Design review of a minibinder against an Oligoflexus SRPBCC protein

The target is an SRPBCC domain-containing protein from Oligoflexus.

Target sequence: MVMPSMFQAEVQDSLVIQASKRQVFNTLLQWSTFPEWNPYITRIDGKPEVGQDINVVFFMGMGPRMPLRCKVLTADAQKTTLSWEYKAPLPWLYTAQHSFVIQEIHPGQCQITQKEAMQGLFACRLLGFLHGILRKRFQLMHAALRKQVKRSAA

Starting binder sequence: GEKKKRKKFADFFKKFKEQRKKDPNNFEKMRKLFLDTVAFFFEGEDDEEGEKEIKEKVENLSDDEIRAVADLFDFFYDLFKFFLP

In silico complex, binder last:
């Protein structure tokens, strides 16, 4: 089956942080601290190792915290990338990849980009509903991450 | 607008959830509701072959696969219902 555009969608947000990419990546990997500072991804159970199953718990701003069982796709300290994938039991219906990429702009300054990419029958319609909500959650998480990086450096 | 589309979309998930509560083993009715959801997703799209192909996939799902769809629809309903007007 050819996958028309209604079967693919993505949303992202970026923030410049006055810290090294290593400092930001290390903070992002401290999953045990997420319940204390992260307004979007409130908990991750598991290890940041390629191929590991993890439980990602997120909060959309209202309603319940929502758990998803995911698999780590990348956890690369050299490239400062972290990503995981959710596959529904019928993957042609819904799959999603969540990624963080941290790129150095110059010493002591980097940019983090958080992206959600979705595929499957419902991807375009679901993201059309969720796009603004998800982008706001990414923005809030990025602001909180910036504060947490600063706190950790002090 | 966008709120109207959100409500129509959420109403399909709600109907699926309500049918599941009424009779969780009536896979025939749940399959029909899933087919209605597919028709909604293709509404206004010029892709009759794509719609037909997806409907055939739904018609061939096992009861266990319909149960998996129901679980996914429950998850999405929980996401949507708190953002409805």
């Amino acid at each position: 089956m050819v996958m028309p555009s209604m079967f693919q969608a993505e949303v992202q947000d970026s923030l410049v942080i006055q810290a090294s990419k290593r400092q930001v990546f290390n903070t992002l990997l401290q999953w045990s601290t997420f319940p204390e500072w992260n307004p979007y991804i409130t908990r991750i159970d598991g290890k940041p190792e390629v191929g590991q199953d993890i439980n990602v718990v997120f909060f959309m701003g209202m309603g319940p915290r929502m758990p998803l069982r995911c698999k780590v796709l990348t956890a690369d300290a050299q490239k400062t990338t972290l990503s995981w994938e959710y596959k529904a039991p019928l993957p042609w219906l819904y799959t999603a990849q969540h990624s963080f990429v941290i790129q150095e702009i110059h010493p002591g300054q980097c940019q983090i980009t958080q992206k959600e990419a979705m595929q499957g029958l419902f991807a375009c319609r679901l993201l059309g509903f969720l796009h603004g909500i998800l982008r706001k959650r990414f923005q809030l998480m990025h602001a909180a991450l910036r504060k947490q990086v600063k706190r950790s450096a002090a | 607008g966008e709120k109207k589309k959100r409500k129509k979309f959420a109403d399909f998930f709600k109907k699926f959830k309500e049918q599941r509560k009424k009779d969780p083993n009536n896979f025939e009715k749940m399959r029909k509701l899933f087919l209605d959801t597919v028709a909604f997703f293709f509404e206004g799209e010029d892709d009759e072959e794509g719609e037909k192909e997806i409907k055939e996939k739904v018609e061939n799902l096992s009861d266990d696969e319909i149960r998996a769809v129901a679980d996914l629809f429950d998850f999405f309903y929980d996401l949507f219902k708190f953002f409805l007007p």

All structures and outcomes described here are predictions from a structural model, plausible but not verified by measurement.

Step 1 changes the starting binder by Arg6→Asn + Phe75→Met + Phe76→Leu. Arg6 rests on target Phe129, Phe75 on target Phe58, Met66 and Leu68, and Phe76 on target Tyr94 and Leu126. If these changes are made, the binder is predicted to bind better. Asn6 keeps its partner, Met75 gives up target Phe58, and Leu76 turns to target Phe122, which binder Phe9 and Phe13 now also reach. Smaller side chains on helix 4 may let helix 1 settle closer. This design becomes the incumbent, the base for each step until something improves on it.

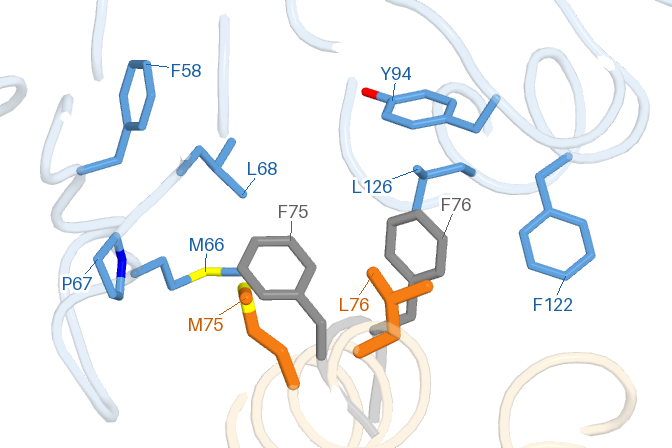
Phe75→Met + Phe76→Leu near target Met66, Leu68, Tyr94 and Phe122, with old side chains gray, new ones orange and target residues blue. Dashes in these pictures mark polar contacts in a single prediction; some don't hold up in repeat predictions, and the text doesn't count them.

Step 2 is Asn6→Lys + Lys57→Met + Phe82→Asp. Asn6 touches target Phe129, Lys57 target Trp92, and Phe82 the target loop of Met62, Gly63 and Pro64. This binder should bind far less avidly than the incumbent. Lys6 and Met57 keep those partners, but Asp82 loses target Pro64, and helix 1 leaves target Phe122. A carboxylate against a nonpolar loop is a plausible cost, though it is not tested alone.

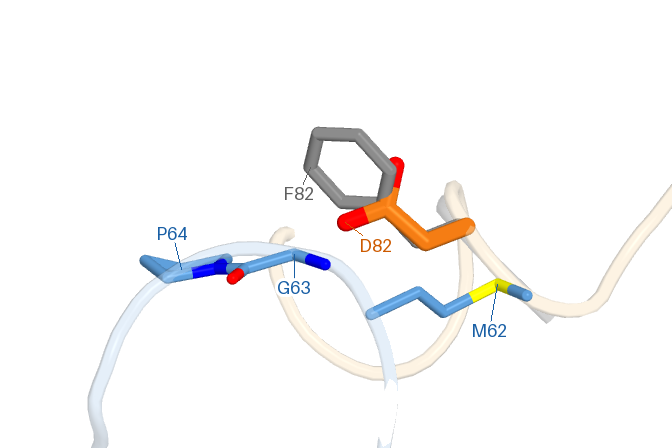
Phe82→Asp beside target Met62, Gly63 and Pro64.

Step 3 makes Phe40→Ala + Phe42→Leu + Glu45→Val, in helix 2 and the following loop. Phe40 lies against target Arg125 and hydrogen-bonds to it through the backbone, Phe42 covers target Met6 and Phe7, and Glu45 meets that same methionine. The predicted consequence is that binding worsens. Ala40 has no lasting contact, Leu42 meets target Phe7 and Leu121, and Val45 stays on target Met6. Removing two rings probably thins the packing here.

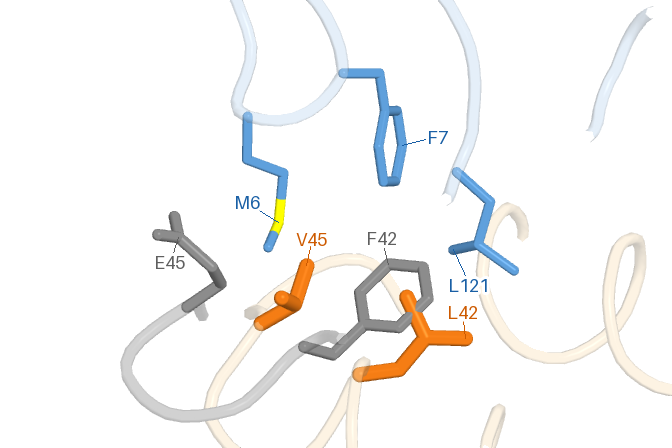
Phe42→Leu + Glu45→Val near target Met6, Phe7 and Leu121.

Step 4 tries Phe13→Tyr + Phe34→Met + Leu72→Phe. Phe13 sits on target Phe122 and Phe34 on target Trp92 and Leu93, while Leu72 grazes target Tyr86 and Ala88. These changes are expected to render the binder far less potent than the incumbent. Phe72 engages target Tyr86, Ala88 and Tyr94, but Tyr13 hardly reaches its partner and Met34 disengages. The losses at 13 and 34 may outweigh the new packing.

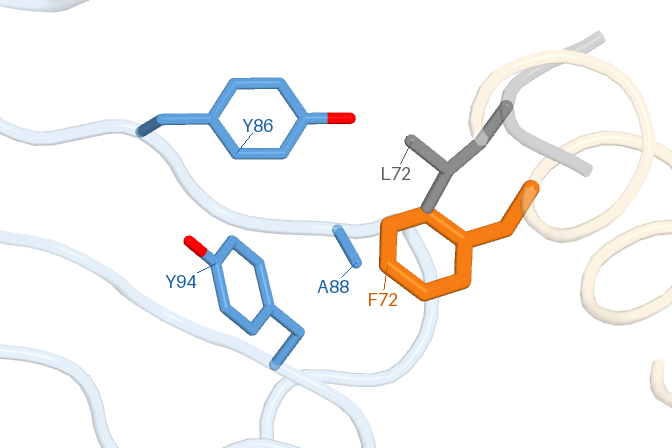
Leu72→Phe among target Tyr86, Ala88 and Tyr94.

Step 5 is Asn6→Tyr + Ile54→Leu + Ala68→Tyr. Asn6 meets target Phe129, Ile54 target Trp92 and Leu121, and Ala68 target Pro89. The modelled complex is much looser than the incumbent's. Tyr6 adds target Leu126 and a hydrogen bond to the target Phe129 backbone, Leu54 trades target Leu121 for Phe7, and Tyr68 adds target Leu90 and Leu93. However, binder Phe9 and Phe13 lose target Phe122, so the bulky tyrosines may displace more useful packing.

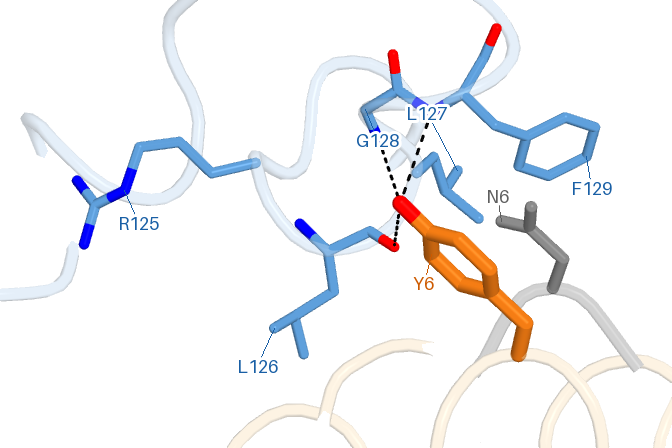
Asn6→Tyr beside target Leu126, Gly128 and Phe129.

Step 6 puts Glu2→Tyr + Phe13→Trp into helix 1, where Glu2 brushes target Gly128 and Phe13 rests on target Phe122. With these changes, the binder is predicted to bind far worse. Tyr2 finds no stable partner, Trp13 moves to target Leu126 and Phe129, and binder Leu61 and Ala68 lose target Leu90 and Pro89. The indole may be too large for its site and shift the whole binder.

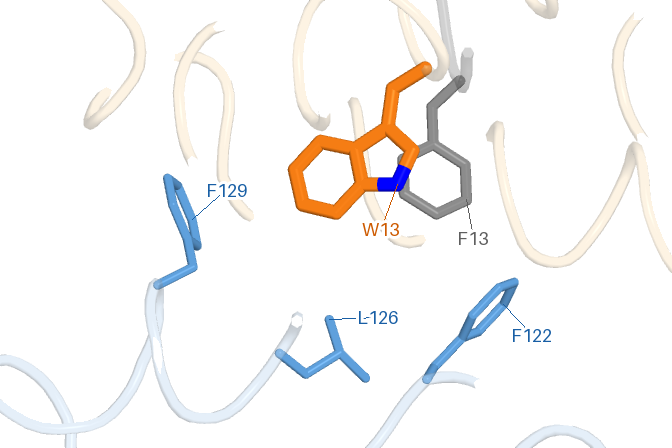
Phe13→Trp near target Phe122, Leu126 and Phe129.

Step 7 makes Thr37→Ile + Phe41→Val in helix 2. Thr37 has no consistent target contact, and Phe41 spans target Leu121, Phe122 and Arg125. This binder should bind more avidly than the incumbent, according to the model, and replaces it. Ile37 reaches target Phe122 while Val41 keeps target Leu121. Binder Glu2 gains a salt bridge to target Arg125, and binder Asn6 a hydrogen bond to the target Gly128 backbone. Two compact branched side chains seem to fit this target helix better than one ring.

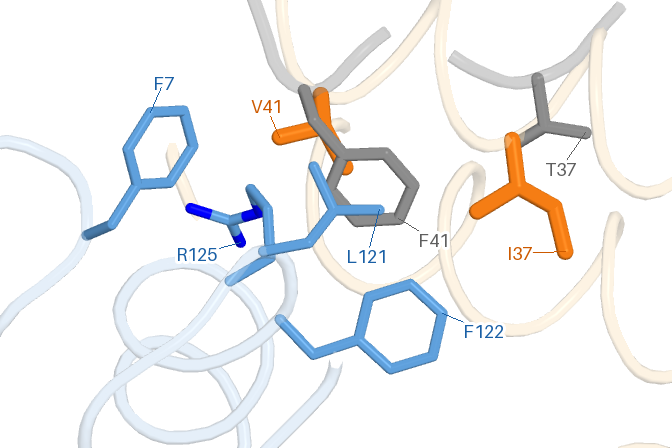
Thr37→Ile + Phe41→Val against target Leu121, Phe122 and Arg125.

Step 8 is Phe13→Leu + Phe73→Tyr + Asp78→Glu. Phe13 and Phe73 share target Phe122, Phe73 also meets target Leu93, and Asp78 skims target Pro64. In the prediction, binding worsens sharply. Neither Leu13 nor Glu78 holds the target, and Tyr73 keeps only target Phe122. A hydroxyl in this nonpolar patch may be costly to strip of water.

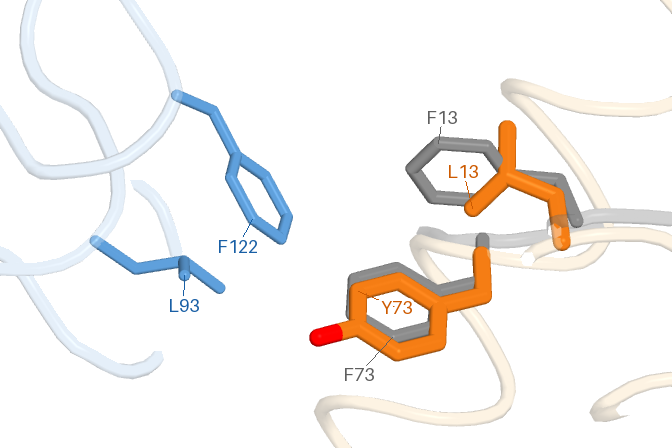
Phe13→Leu + Phe73→Tyr around target Leu93 and Phe122.

Step 9 tries Lys57→Val + Phe73→Tyr + Phe83→Met. Lys57 lies on target Trp92, Phe73 on target Leu93 and Phe122, and Phe83 among target Met60, Met62, Phe129 and Ile133. The set is expected to leave the binder far less potent. Val57 adds target Met1, Tyr73 keeps both partners, and Met83 exchanges the two target methionines for Leu130. Tyr73 is common to two large setbacks, which casts suspicion on it without isolating it.

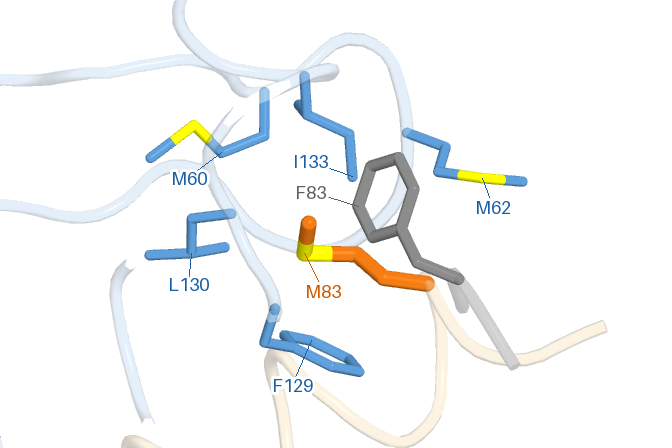
Phe83→Met among target Met60, Met62, Phe129 and Ile133.

Step 10 is Phe82→Val alone, replacing the ring on target Met62, Gly63 and Pro64. The modelled complex is about as tight as the incumbent's, and the change is not kept. Val82 holds target Met62 and Gly63 but not Pro64. A modest nonpolar side chain apparently suffices, so any harm from Asp82 in step 2 more likely reflects charge than size.

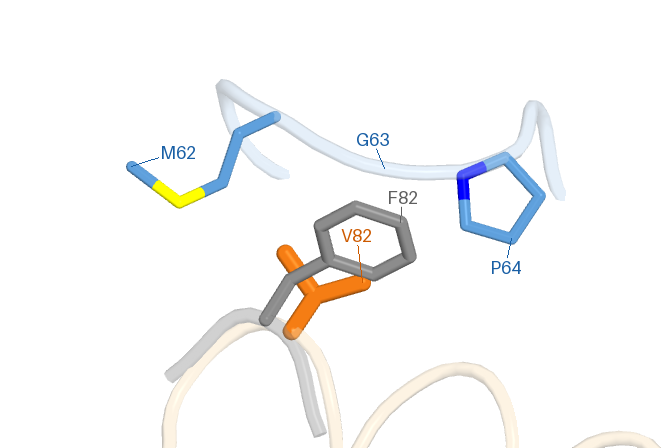
Phe82→Val beside target Met62, Gly63 and Pro64.

Step 11 makes Phe13→Leu + Leu61→Val + Leu84→Phe, at residues touching target Phe122, Leu90 and Phe129 respectively. If these are made, the binder is predicted to bind about equally well, so the incumbent stays. Leu13 and Phe84 lose contact, but Val61 adds target Trp92, as does binder Val58. Gains may offset losses. Leu13 by itself now seems an unlikely explanation for step 8.

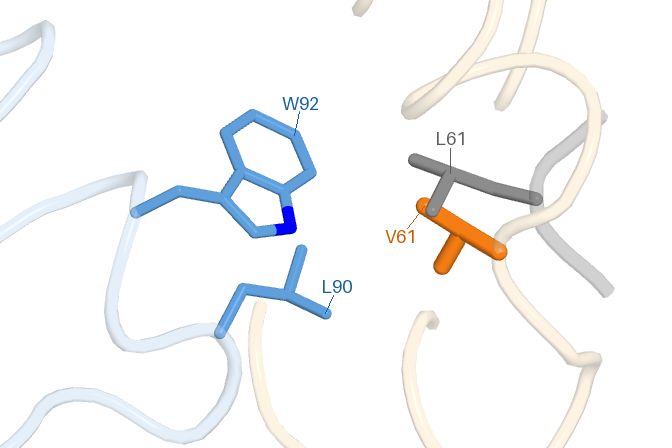
Leu61→Val next to target Leu90 and Trp92.

Step 12 is Phe34→Leu + Leu72→Gln + Met75→Leu. Phe34 covers target Leu90, Trp92 and Leu93, Leu72 sits loosely by target Tyr86, Ala88, Pro89 and Leu93, and Met75 meets target Met66 and Leu68. This binder is expected to bind less avidly than the incumbent. Gln72 hydrogen-bonds to target Tyr86 and Tyr94, but Leu34 disengages and Leu75 keeps only target Met66. The polar bonds probably fail to repay the lost packing.

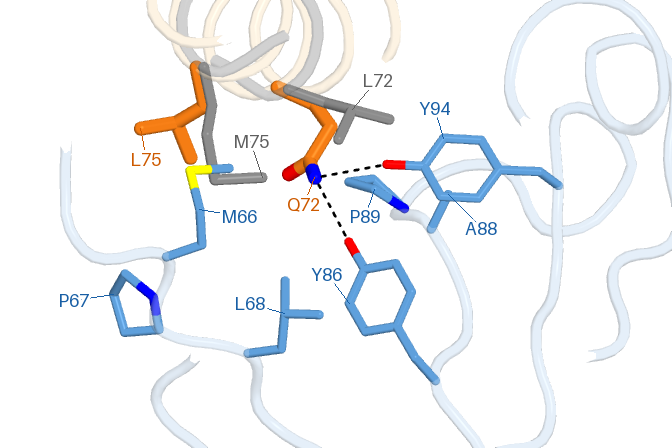
Leu72→Gln + Met75→Leu near target Met66, Leu68, Tyr86 and Tyr94.

Step 13 makes Leu72→Phe alone, where the helix 4 leucine only grazes target Tyr86, Ala88, Pro89 and Leu93. The computed consequence is that binding improves, and this becomes the incumbent. Phe72 presses against all of these plus target Tyr94 and Phe122, apparently filling an aromatic pocket that leucine leaves partly empty. This points to Tyr13 or Met34 as the trouble in step 4, although the background differs.

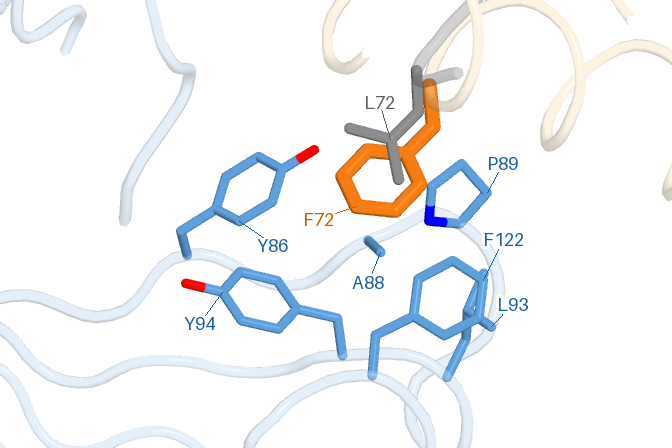
Leu72→Phe among target Tyr86, Pro89, Leu93, Tyr94 and Phe122.

Step 14 tries Asn6→Tyr + Val69→Ile + Phe72→Met. Asn6 touches target Phe129, Val69 target Leu90 and Leu93, and Phe72 the pocket just described. Together they are predicted to render the binder far less potent. Tyr6 hydrogen-bonds to the target backbone at Gly128 and Phe129, Ile69 shifts to target Pro89 and Leu90, and Met72 retains only target Ala88 and Tyr94. The underfilled pocket is a likely cause, and Tyr6 may contribute.

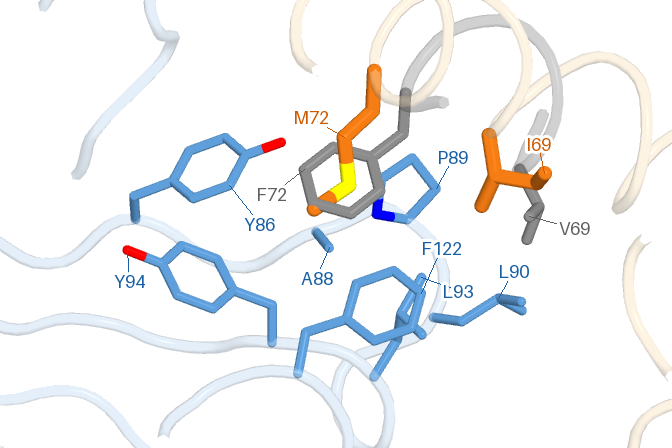
Val69→Ile + Phe72→Met near target Ala88, Pro89, Leu90 and Tyr94.

Step 15 is Phe9→Leu + Phe82→Tyr. Phe9 lies across target Phe122, Arg125 and Leu126, and Phe82 on target Met62, Gly63 and Pro64. The modelled complex is looser than the incumbent's. Tyr82 preserves the loop contacts, whereas Leu9 only brushes target Phe122 and Arg125, making position 9 the likelier cause.

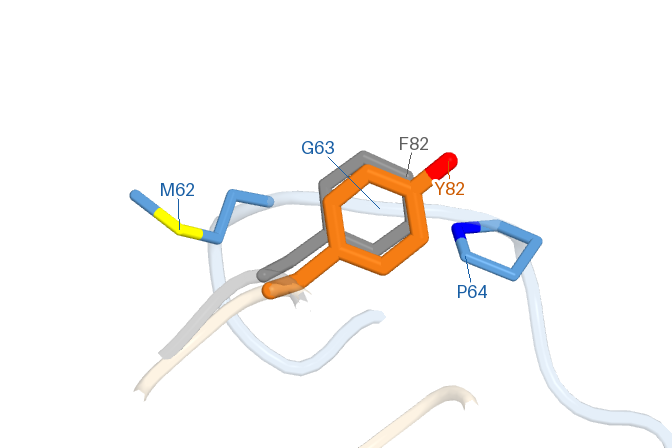
Phe82→Tyr beside target Met62, Gly63 and Pro64.

Step 16 makes Phe13→Ala, at the helix 1 ring resting on target Phe122. With this change, the binder is predicted to bind worse. Ala13 does not hold the target, and binder Phe42 and Val69 also lose contacts. Since Leu13 likewise disengages in step 11 at no net cost, bulk here may matter partly by supporting the binder's own helices.

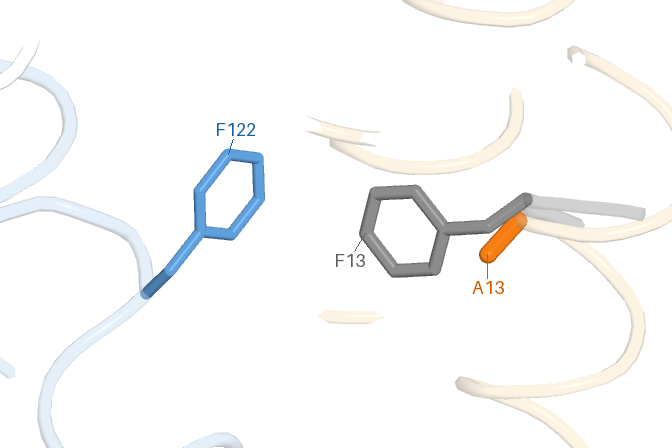
Phe13→Ala opposite target Phe122.

Step 17 is Glu45→Asp + Ile54→Leu + Glu65→Asn. Glu45 touches target Met6, Ile54 target Trp92 and Leu121, and Glu65 target Leu90. This binder is expected to bind less avidly. Asp45 keeps its partner, Asn65 scarcely reaches its own, and Leu54 again swaps target Leu121 for Phe7. Binder Phe42 also loses target Leu121, so poorer coverage of that leucine may be the cost.

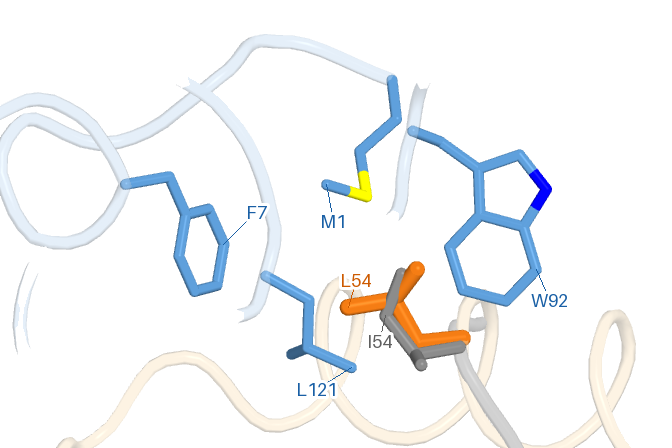
Ile54→Leu among target Phe7, Trp92 and Leu121.

Step 18 tests Phe9→Gln, at the ring spanning target Phe122, Arg125 and Leu126. The predicted result is weaker binding. Gln9 touches only target Leu126 and hydrogen-bonds to its backbone, while the salt bridge from binder Glu2 disappears. As with Leu9, the missing aromatic surface seems the best explanation.

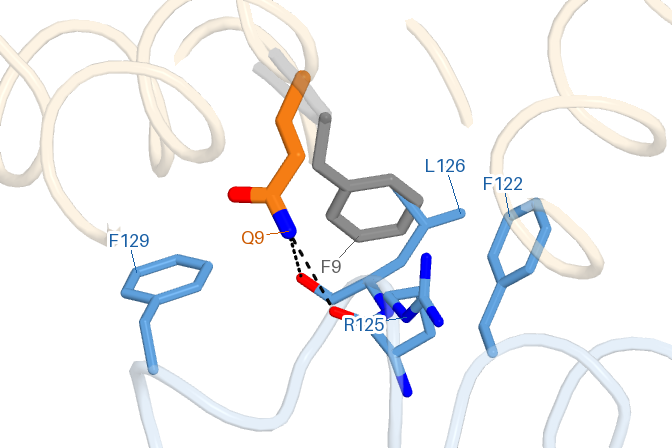
Phe9→Gln near target Phe122, Arg125 and Leu126.

Step 19 makes Lys57→Gln + Val58→Ser in helix 3, where Lys57 lies on target Trp92 and Val58 grazes it. The modelled complex is far looser than the incumbent's. Both new residues touch that tryptophan much as before, so local contacts do not explain the drop. Farther away, binder Glu2, Val69 and Phe72 lose target Arg125, Leu93 and Phe122 respectively, hinting at a wider shift.

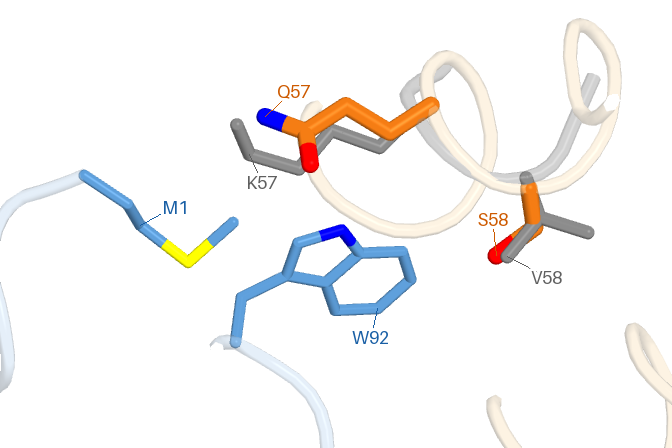
Lys57→Gln + Val58→Ser beside target Met1 and Trp92.

The best design is that of step 13, carrying Arg6→Asn + Thr37→Ile + Phe41→Val + Leu72→Phe + Phe75→Met + Phe76→Leu. It is predicted to bind far better than the start, with a confidently modelled interface.

Final sequence: GEKKKNKKFADFFKKFKEQRKKDPNNFEKMRKLFLDIVAFVFEGEDDEEGEKEIKEKVENLSDDEIRAVADFFDMLYDLFKFFLP

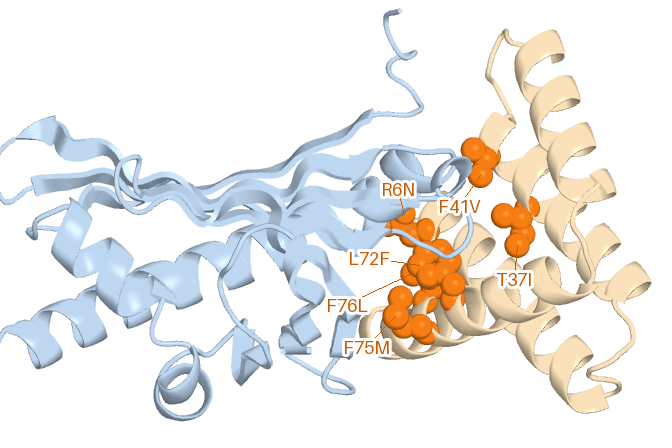
The final complex, with the target pale blue, the binder pale orange and side chains that differ from the start as orange spheres.

The predictions favor a broad, closely fitted nonpolar surface centred on target Phe122, which binder Phe9, Phe13, Ile37, Val41, Phe72, Phe73 and Leu76 surround. Single changes give the firmest evidence, supporting phenylalanine at binder positions 9, 13 and 72. Grouped changes suggest aliphatic side chains at 37, 41 and 76, methionine at 75, and keeping Phe34, Ile54, Lys57 and Val58 around target Trp92. They also support keeping binder Phe42 by target Met6 and Phe7, and binder Phe83 by target Met60 and Met62. Binder position 82 accepts valine as well as phenylalanine.

The predictions disfavor alanine at binder position 13 and glutamine at 9. Less certainly, since these come only in combinations, they disfavor tyrosine or tryptophan at 13, tyrosine at 6, 68 or 73, and aspartate at 82. No step that trades hydrophobic packing for a hydrogen bond from a new side chain improves predicted binding, so nonpolar fit deserves priority.